# Designing a nanobody against ADP-ribose pyrophosphatase

The site on this alphaproteobacterial ADP-ribose pyrophosphatase poses a mixed chemical problem. A cluster of glutamates lies near a largely nonpolar stretch of β-strands, bordered by helices and polar loops. A binder has to cover the nonpolar surface while compensating the charged and polar groups that it strips of water. All structures and binding outcomes here are computed predictions, not laboratory measurements.

Target sequence: MGPAVSGSFADSYLGKLRAVIGSRPVLMPGARVIVEDSAGRILLIRRGDMKLWGWPAGSGEIGQSIEDTARQELLEEAGLTAHRLVPVGFSSHPVDDRILYPNGDVLHAFAMIFHCTEWAGEPQADGHESLDVRWFAQDALPEDRTLAVSRTLGALQRYKATGGAFQLI

Starting nanobody: QLQLVESGGGLVQPGGSLRLSCEASGFTISDYENYWYRQAPGKQRELVAFINVYGNTKYADSVKGRFTISRDNAKNTVYLQMNSLRPEDTAIYYCVTGRPRGFYFNEYWGKGTPVTVSS

Modelled complex:
Amino acid sequence: MGPAVSGSFADSYLGKLRAVIGSRPVLMPGARVIVEDSAGRILLIRRGDMKLWGWPAGSGEIGQSIEDTARQELLEEAGLTAHRLVPVGFSSHPVDDRILYPNGDVLHAFAMIFHCTEWAGEPQADGHESLDVRWFAQDALPEDRTLAVSRTLGALQRYKATGGAFQLI
Amino acid sequence: QLQLVESGGGLVQPGGSLRLSCEASGFTISDYENYWYRQAPGKQRELVAFINVYGNTKYADSVKGRFTISRDNAKNTVYLQMNSLRPEDTAIYYCVTGRPRGFYFNEYWGKGTPVTVSS
């Protein structure tokens, strides 16, 4: 496992950057992972007290490839070790991927979208920043979900429908 | 499991002082940004103060010079020292902790501790 956000935000790349630049907007590379089982269900996680379902996802760290980021976040947030990650799209929407944090920090996410159908382990929340991990049918997504859930799933569906055309969203 | 427990609220006369405490269990408080919010009856919730993972602090204009946020890492506790209290400071005060995760900012909220400033 690559250098993780293993203890403290302050030790992470984004945390160290924030120490110098404060709340100024940053472009942040990261990854989202669509895990899909043999029944076509996708895996979502529930974070903190916000009570919204979202993808396993996170920002990159110095020393990680974007695939390393995806593997690490999937393991930490959902307890799964991906055997194969297929890049299916990239999300960098100027409005929908712009994130304003409660502390006033602004981040514009530039996220690789990976599809994963082969893994080891059983889905399990970490009990800290991910409180629940569940399978959902693609036509029965939870109502309390992030906008990124629908946008990213749509990208996977178009990827499949177009015979593998990479999706810019 | 992650828990934040506030204490130290109560009834105090104008000009008085209170020290609110927020004890964390199930995680290390200094790995997160720590906030105090308040909500008066019939009003929107407002940020009072925060301390980030680097120890830098910020305050709402209405409390600058009167309130001080601090952290005791050995006790896994965040404090809000409130001096020169005014009736306008009457509210439920919430301890909140959070940090970025998965492009979102995860927040955890305490149950709140009431503060009433009244003669």

Numbering runs sequentially along each chain, not by an antibody scheme. Target residues are labelled as such, and all others belong to the binder.

## Y54->L/R101->N

Y54 in CDR2 rests against target A10, G15, R18 and A19, and hydrogen-bonds to the backbone of target G15. R101 in CDR3 touches target R47 and forms salt bridges with target E73, E76, E77 and E129.

The predicted effect of this pair on binding is unfavorable, so the starting design stays. The mutant cannot be placed reliably on the target. Removing a positive charge from the glutamate cluster is a plausible cost, but neither replacement is tested alone.

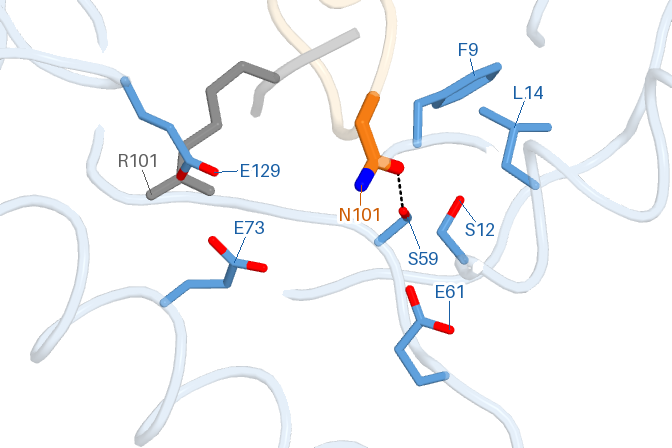
R101->N, with the old side chain gray, the new one orange and target residues, including E73 and E129, blue. In every panel, a dashed line is a polar contact in that particular model; a bond that most other predictions lack is treated as absent in the text.

## P100->F/F105->H

In CDR3, P100 sits against target F9, L14 and Y101, while F105 lies on target Y101 and P102.

Following these replacements, the modelled complex shows impaired binding, and both are dropped. No dependable binding geometry emerges. Losing proline may loosen the loop, or histidine may suit the nonpolar contact less well than phenylalanine.

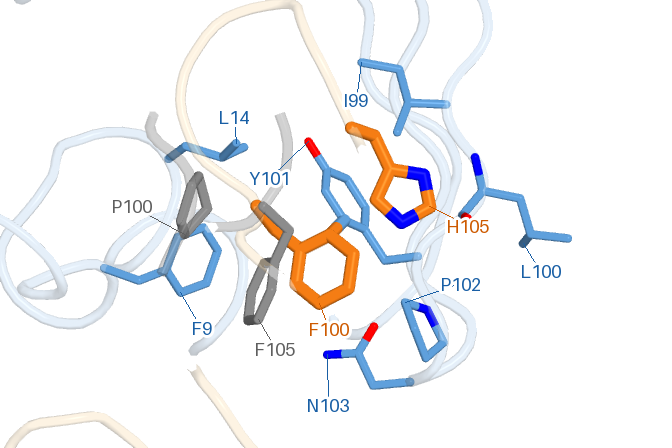
P100->F/F105->H with target F9, L14, Y101 and P102.

## Y54->F/N56->R

This CDR2 mutant removes the hydroxyl of Y54, which bonds to the backbone of target G15, and lengthens N56, which has no stable target contact.

Checked in silico, the pair looks like an upgrade and becomes the best design so far. F54 loses the hydrogen bond but still covers target A10, G15, R18 and A19, and R56 bonds to the backbone of target A19. The ring appears sufficient for this helical surface, although either replacement could supply the gain.

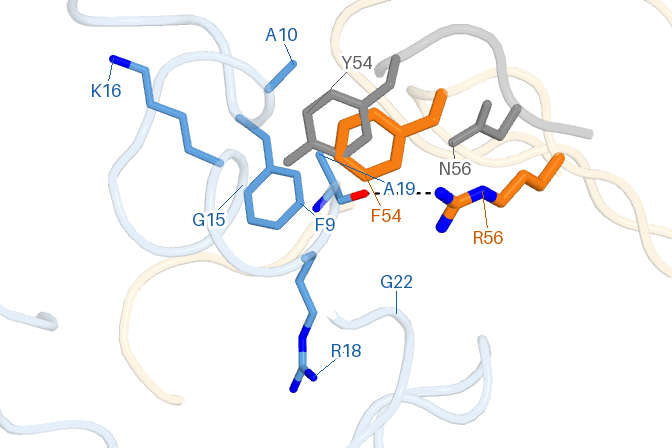
Y54->F/N56->R with target A10, G15, R18 and A19.

## E107->H

E107, near the end of CDR3, makes a backbone-to-backbone hydrogen bond with target D49.

Against the best design so far, the mutant is predicted to bind worse and is set aside. H107 touches target M50, but the backbone bond disappears, as do the contacts of D31 with target S8 and N106 with target R47. The new side chain probably shifts the main chain.

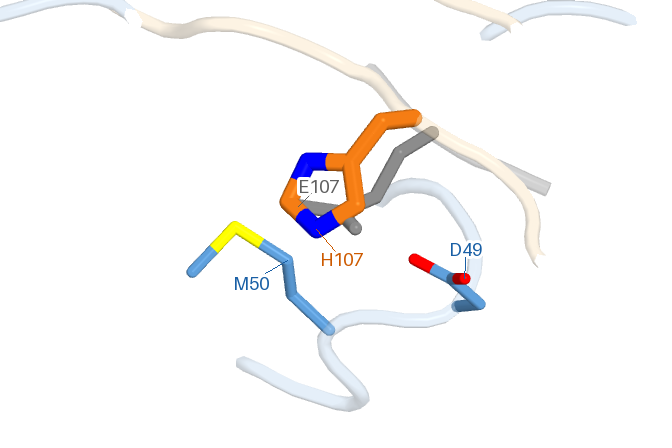
E107->H beside target D49 and M50.

## F103->M

F103 in CDR3 fills a pocket on the strands, lined by target M28, G30, G58, S59, I99, L107, A109 and A111.

The computed verdict on methionine is unfavorable, so F103 stays. M103 touches target R32, D97 and A109, leaving most of the original lining. A flexible chain seems to fill this space less well than a flat ring, even though both are hydrophobic.

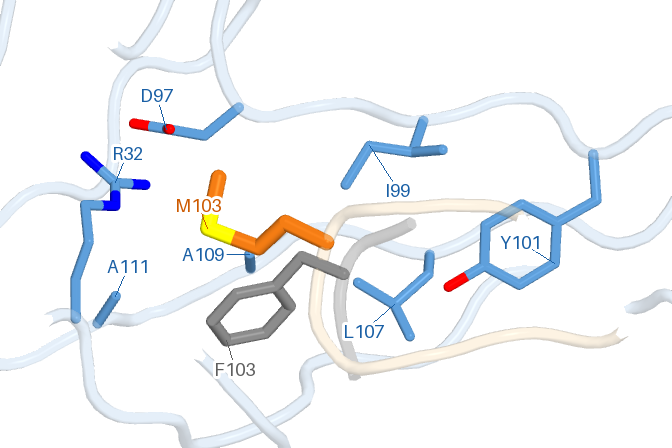
F103->M with target R32, D97, I99 and A109.

## F54->M/F103->N

F54 covers the helix around target G15 and A19, and F103 occupies the strand pocket.

With both replaced, predicted binding is greatly impaired, and the mutant is discarded. It has no reliable placement from which to read contacts. Polar asparagine is probably a poor match for the pocket, though losing the ring at position 54 may contribute.

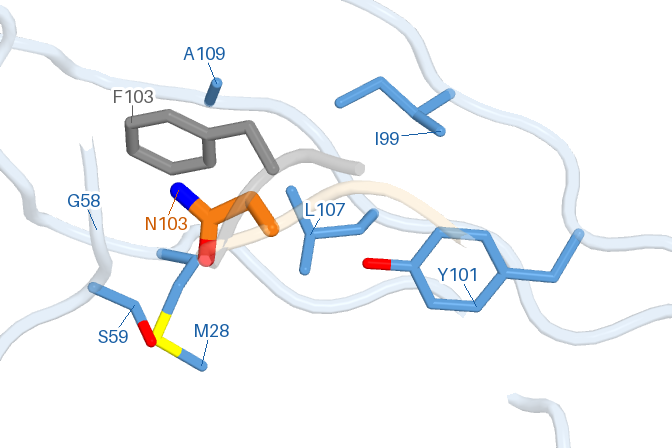
F103->N laid onto the earlier design's pose, with target M28, I99, L107 and A109.

## E33->D/N52->T

E33 in CDR1 touches and hydrogen-bonds to target N103, but sits near the like charge of target D105. N52 in CDR2 makes no lasting target contact.

In silico this looks like an improvement, and both replacements are carried forward. D33 keeps the hydrogen bond without the close approach to target D105, while T52 still has no stable partner. Y35 gains a bond to the backbone of target N103, and N106 loses its bond to the backbone of target E129. The shorter acid may ease repulsion, though an indirect effect of T52 is also possible.

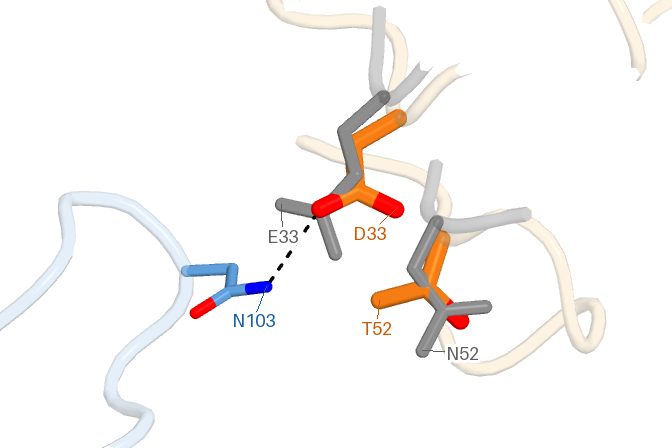
E33->D/N52->T with target N103.

## F50->L/F103->M

F50 in CDR2 leans on target N103, and F103 contacts target M28, G30, L107, A109 and A111.

Relative to the best design so far, the prediction is far worse, and neither replacement is kept. The model cannot settle on a complex. Methionine at 103 is already unfavorable alone in an earlier design, and shrinking F50 may remove further support.

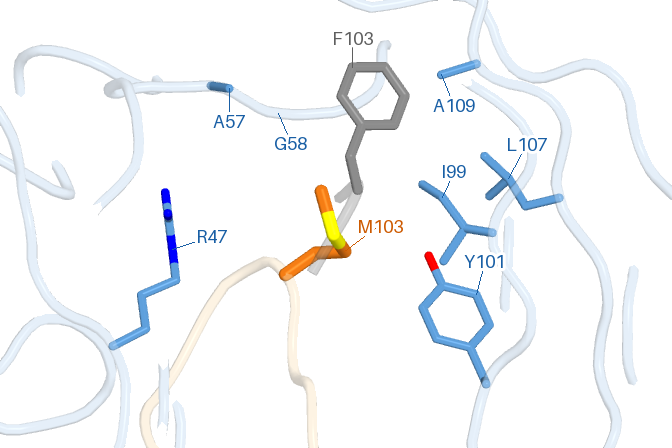
F103->M laid onto the earlier design's pose, with target I99, Y101, L107 and A109.

## N106->L

N106 in CDR3 lies against target R47 and E129 and hydrogen-bonds to the latter.

Evaluated for predicted binding, leucine is favorable and joins the best design so far. It keeps both neighbors without the hydrogen bond. Framework L2 now touches target H128, and E107 reaches target M50. Charged side chains also contain nonpolar carbon segments, and leucine may cover these without asparagine's cost of shedding water.

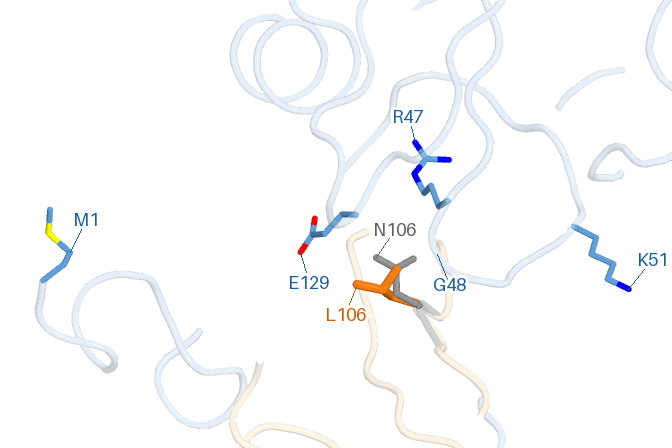
N106->L with target R47, G48 and E129.

## R99->V/E107->H

R99 in CDR3 rests on target F9. E107 has its backbone bond to target D49 and its contact with target M50.

Following these replacements, computed binding is impaired, so both are dropped. V99 still meets target F9, but H107 only grazes target G48 and D49. R101 loses its salt bridges to target E73 and E76, and L2 leaves target H128. Either replacement could be unsettling CDR3.

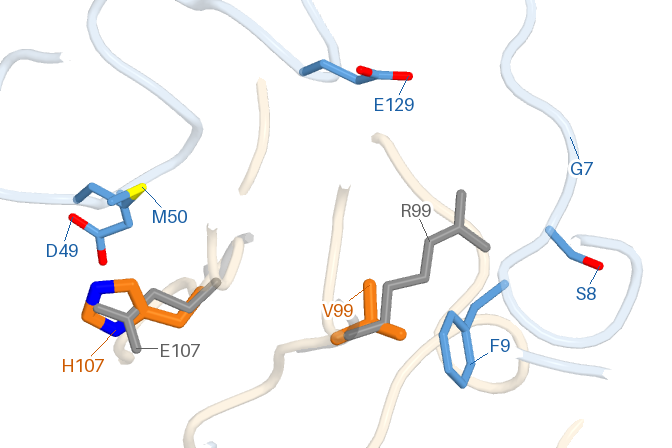
R99->V/E107->H with target F9, D49 and M50.

## D31->K/R99->E

This mutant reverses the charges of D31 in CDR1, which touches target S8, and R99, which touches target F9.

The computational check points to a downgrade, and the original charges stay. K31 has no persistent contact, while E99 stays on target F9 and bonds to its backbone. Despite gains at G102 and F103, R101 again loses target E73 and E76. Removing R99 may alter how the loop sits at the acidic cluster, but no mutant isolates that change.

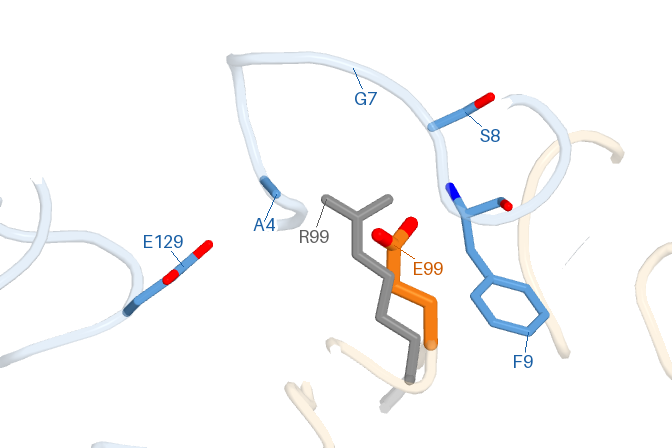
R99->E with target G7, S8, F9 and E129.

## Y104->F

Y104 in CDR3 lies against target R47, M50 and A57 and hydrogen-bonds to the backbone of target W55.

Compared with the best design so far, the mutant is expected to bind worse, so tyrosine stays. F104 instead contacts target I45, R47, E77 and E129, and R101 loses its salt bridge to target E73. The hydroxyl probably anchors the ring, which otherwise moves toward acids with which it cannot hydrogen-bond.

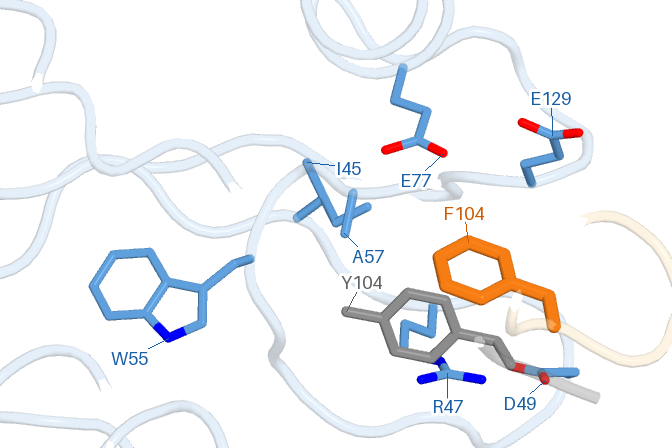
Y104->F with target R47, W55, E77 and E129.

## R101->K

In the best design so far, R101 forms salt bridges with target E73, E76 and E129.

The predicted effect of lysine is neutral, and arginine is retained. K101 makes the same salt bridges, which suggests that a positive charge on a long side chain matters more than arginine's particular shape.

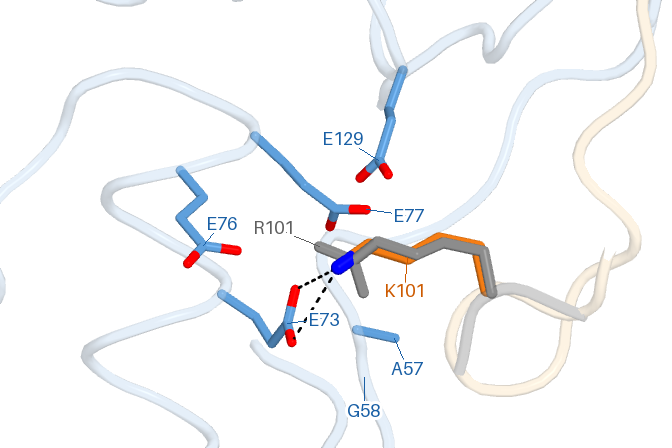
R101->K among target E73, E76, E77 and E129.

## R101->K/Y104->H

This mutant changes both R101 at the glutamate cluster and Y104, which touches target R47, M50 and A57 and bonds to target W55.

The modelled complex shows essentially unchanged binding, and the pair is not adopted. K101 keeps salt bridges to target E76 and E129. H104 sits against target R47, E77 and E129, much as F104 does, but hydrogen-bonds to target E77. That polar partner may explain why histidine is tolerated, at least alongside K101.

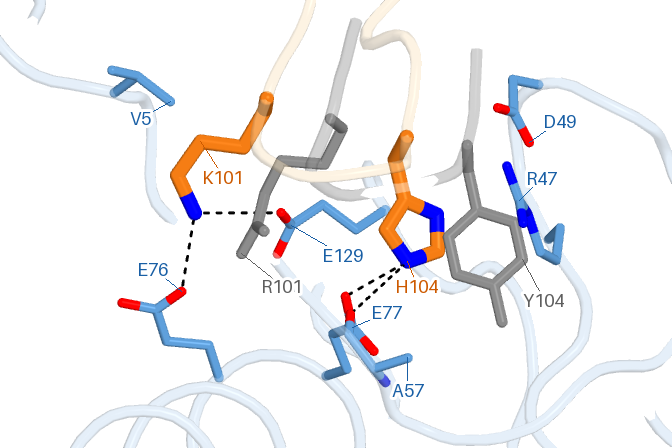
R101->K/Y104->H with target R47, E76, E77 and E129.

## E107->H alongside L106

The single replacement returns in a design that now carries D33, T52 and L106. Here E107 bonds to the backbone of target D49 and touches target M50.

Checked in silico, it again looks like a downgrade and is dropped. H107 touches target D49 without the backbone bond, while L106 loses target R47 and Y108 loses target G48. Histidine seems to pull this whole segment out of alignment.

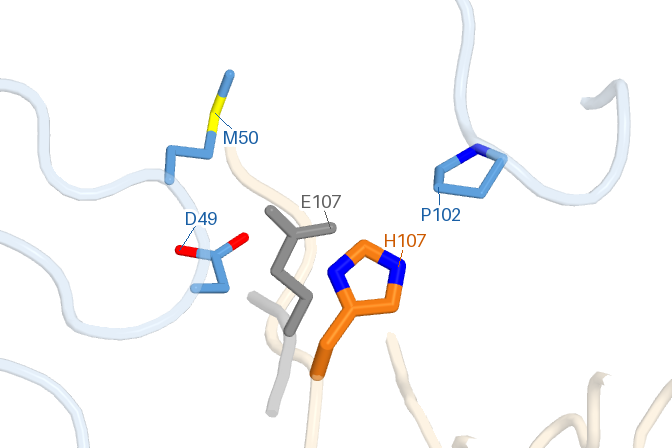
E107->H with target D49, M50 and P102.

## F103->W/Y104->F

This mutant enlarges F103 in the strand pocket and removes the hydroxyl that links Y104 to target W55.

Against the best design so far, predicted binding is worse, and neither replacement is kept. W103 reaches more of the pocket, including target A31, A57 and F110, but F104 retains only target R47. L106, E107 and Y108 also lose contacts. Because Y104->F is unfavorable alone, tryptophan's own effect remains unresolved.

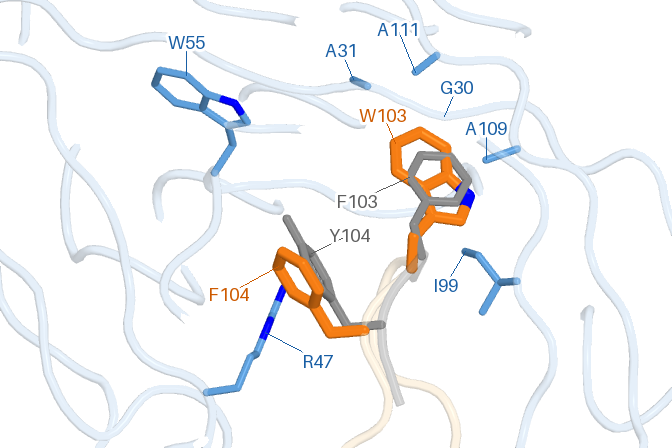
F103->W/Y104->F with target G30, A31, R47, W55 and A109.

## F50->Y/F54->L

In CDR2, F50 touches target N103, and F54 covers target G15, R18 and A19.

The computed call on this pair is unfavorable, so both phenylalanines stay. Y50 adds a hydrogen bond to the backbone of target N103, but L54 no longer reaches target G15. R99 also loses target F9, and E107 loses target M50. Poorer coverage of the helix may outweigh the new bond, although Y50 could carry its own cost.

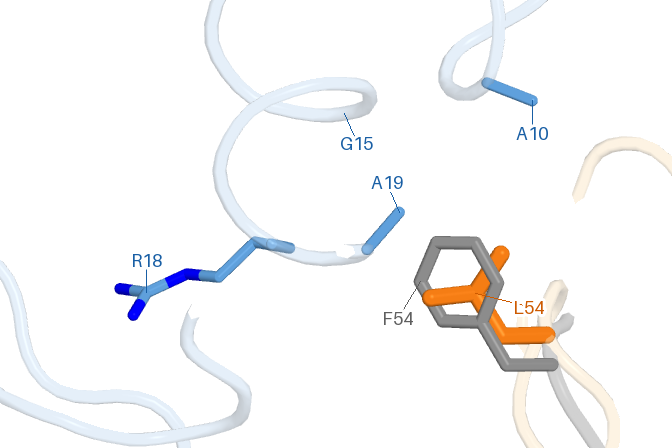
F54->L with target A10, G15, R18 and A19.

## E33->D/N52->T/Y54->F/N56->R/N106->L

The best design overall combines these replacements. It is predicted to bind far better than the starting nanobody, with moderate confidence in the modelled interface.

Final sequence: QLQLVESGGGLVQPGGSLRLSCEASGFTISDYDNYWYRQAPGKQRELVAFITVFGRTKYADSVKGRFTISRDNAKNTVYLQMNSLRPEDTAIYYCVTGRPRGFYFLEYWGKGTPVTVSS

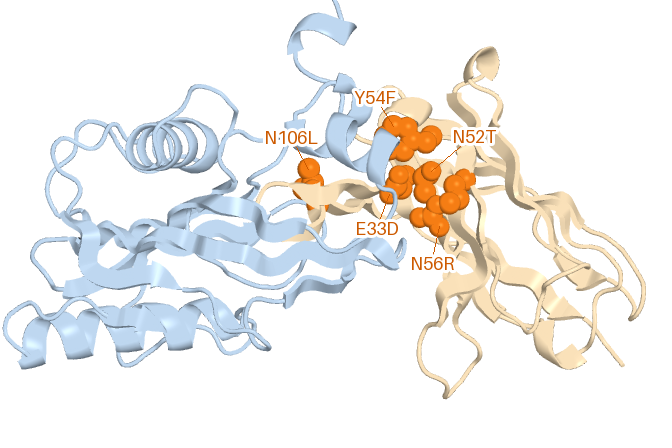
The whole final complex, with the target pale blue, the binder pale orange and side chains that differ from the start as orange spheres.

## What this target wants from a binder

The predictions favor an interface centered on CDR3. Position 101 suits a long, positive side chain, arginine or lysine, facing target E73, E76 and E129. Position 103 suits phenylalanine in the strand pocket, and position 104 a ring that can hydrogen-bond. Leucine is preferred to asparagine at 106, and glutamate at 107 preserves the backbone bond to target D49.

Around this core, the evidence comes from paired replacements and is less certain. The favored designs keep an aromatic ring at 54 against the target helix, the shorter acid at 33 beside target N103, and R99, P100 and F105 in place. T52 and R56 have no stable target contact in the final model, so their value is unclear.

The predictions argue against methionine at 103, phenylalanine at 104 and histidine at 107. More tentatively, they disfavor a small polar residue at 103 and the loss of positive charge at 99 or 101. A new local contact is not enough to justify a replacement, since several mutants gain one while losing interactions elsewhere and are predicted to bind worse.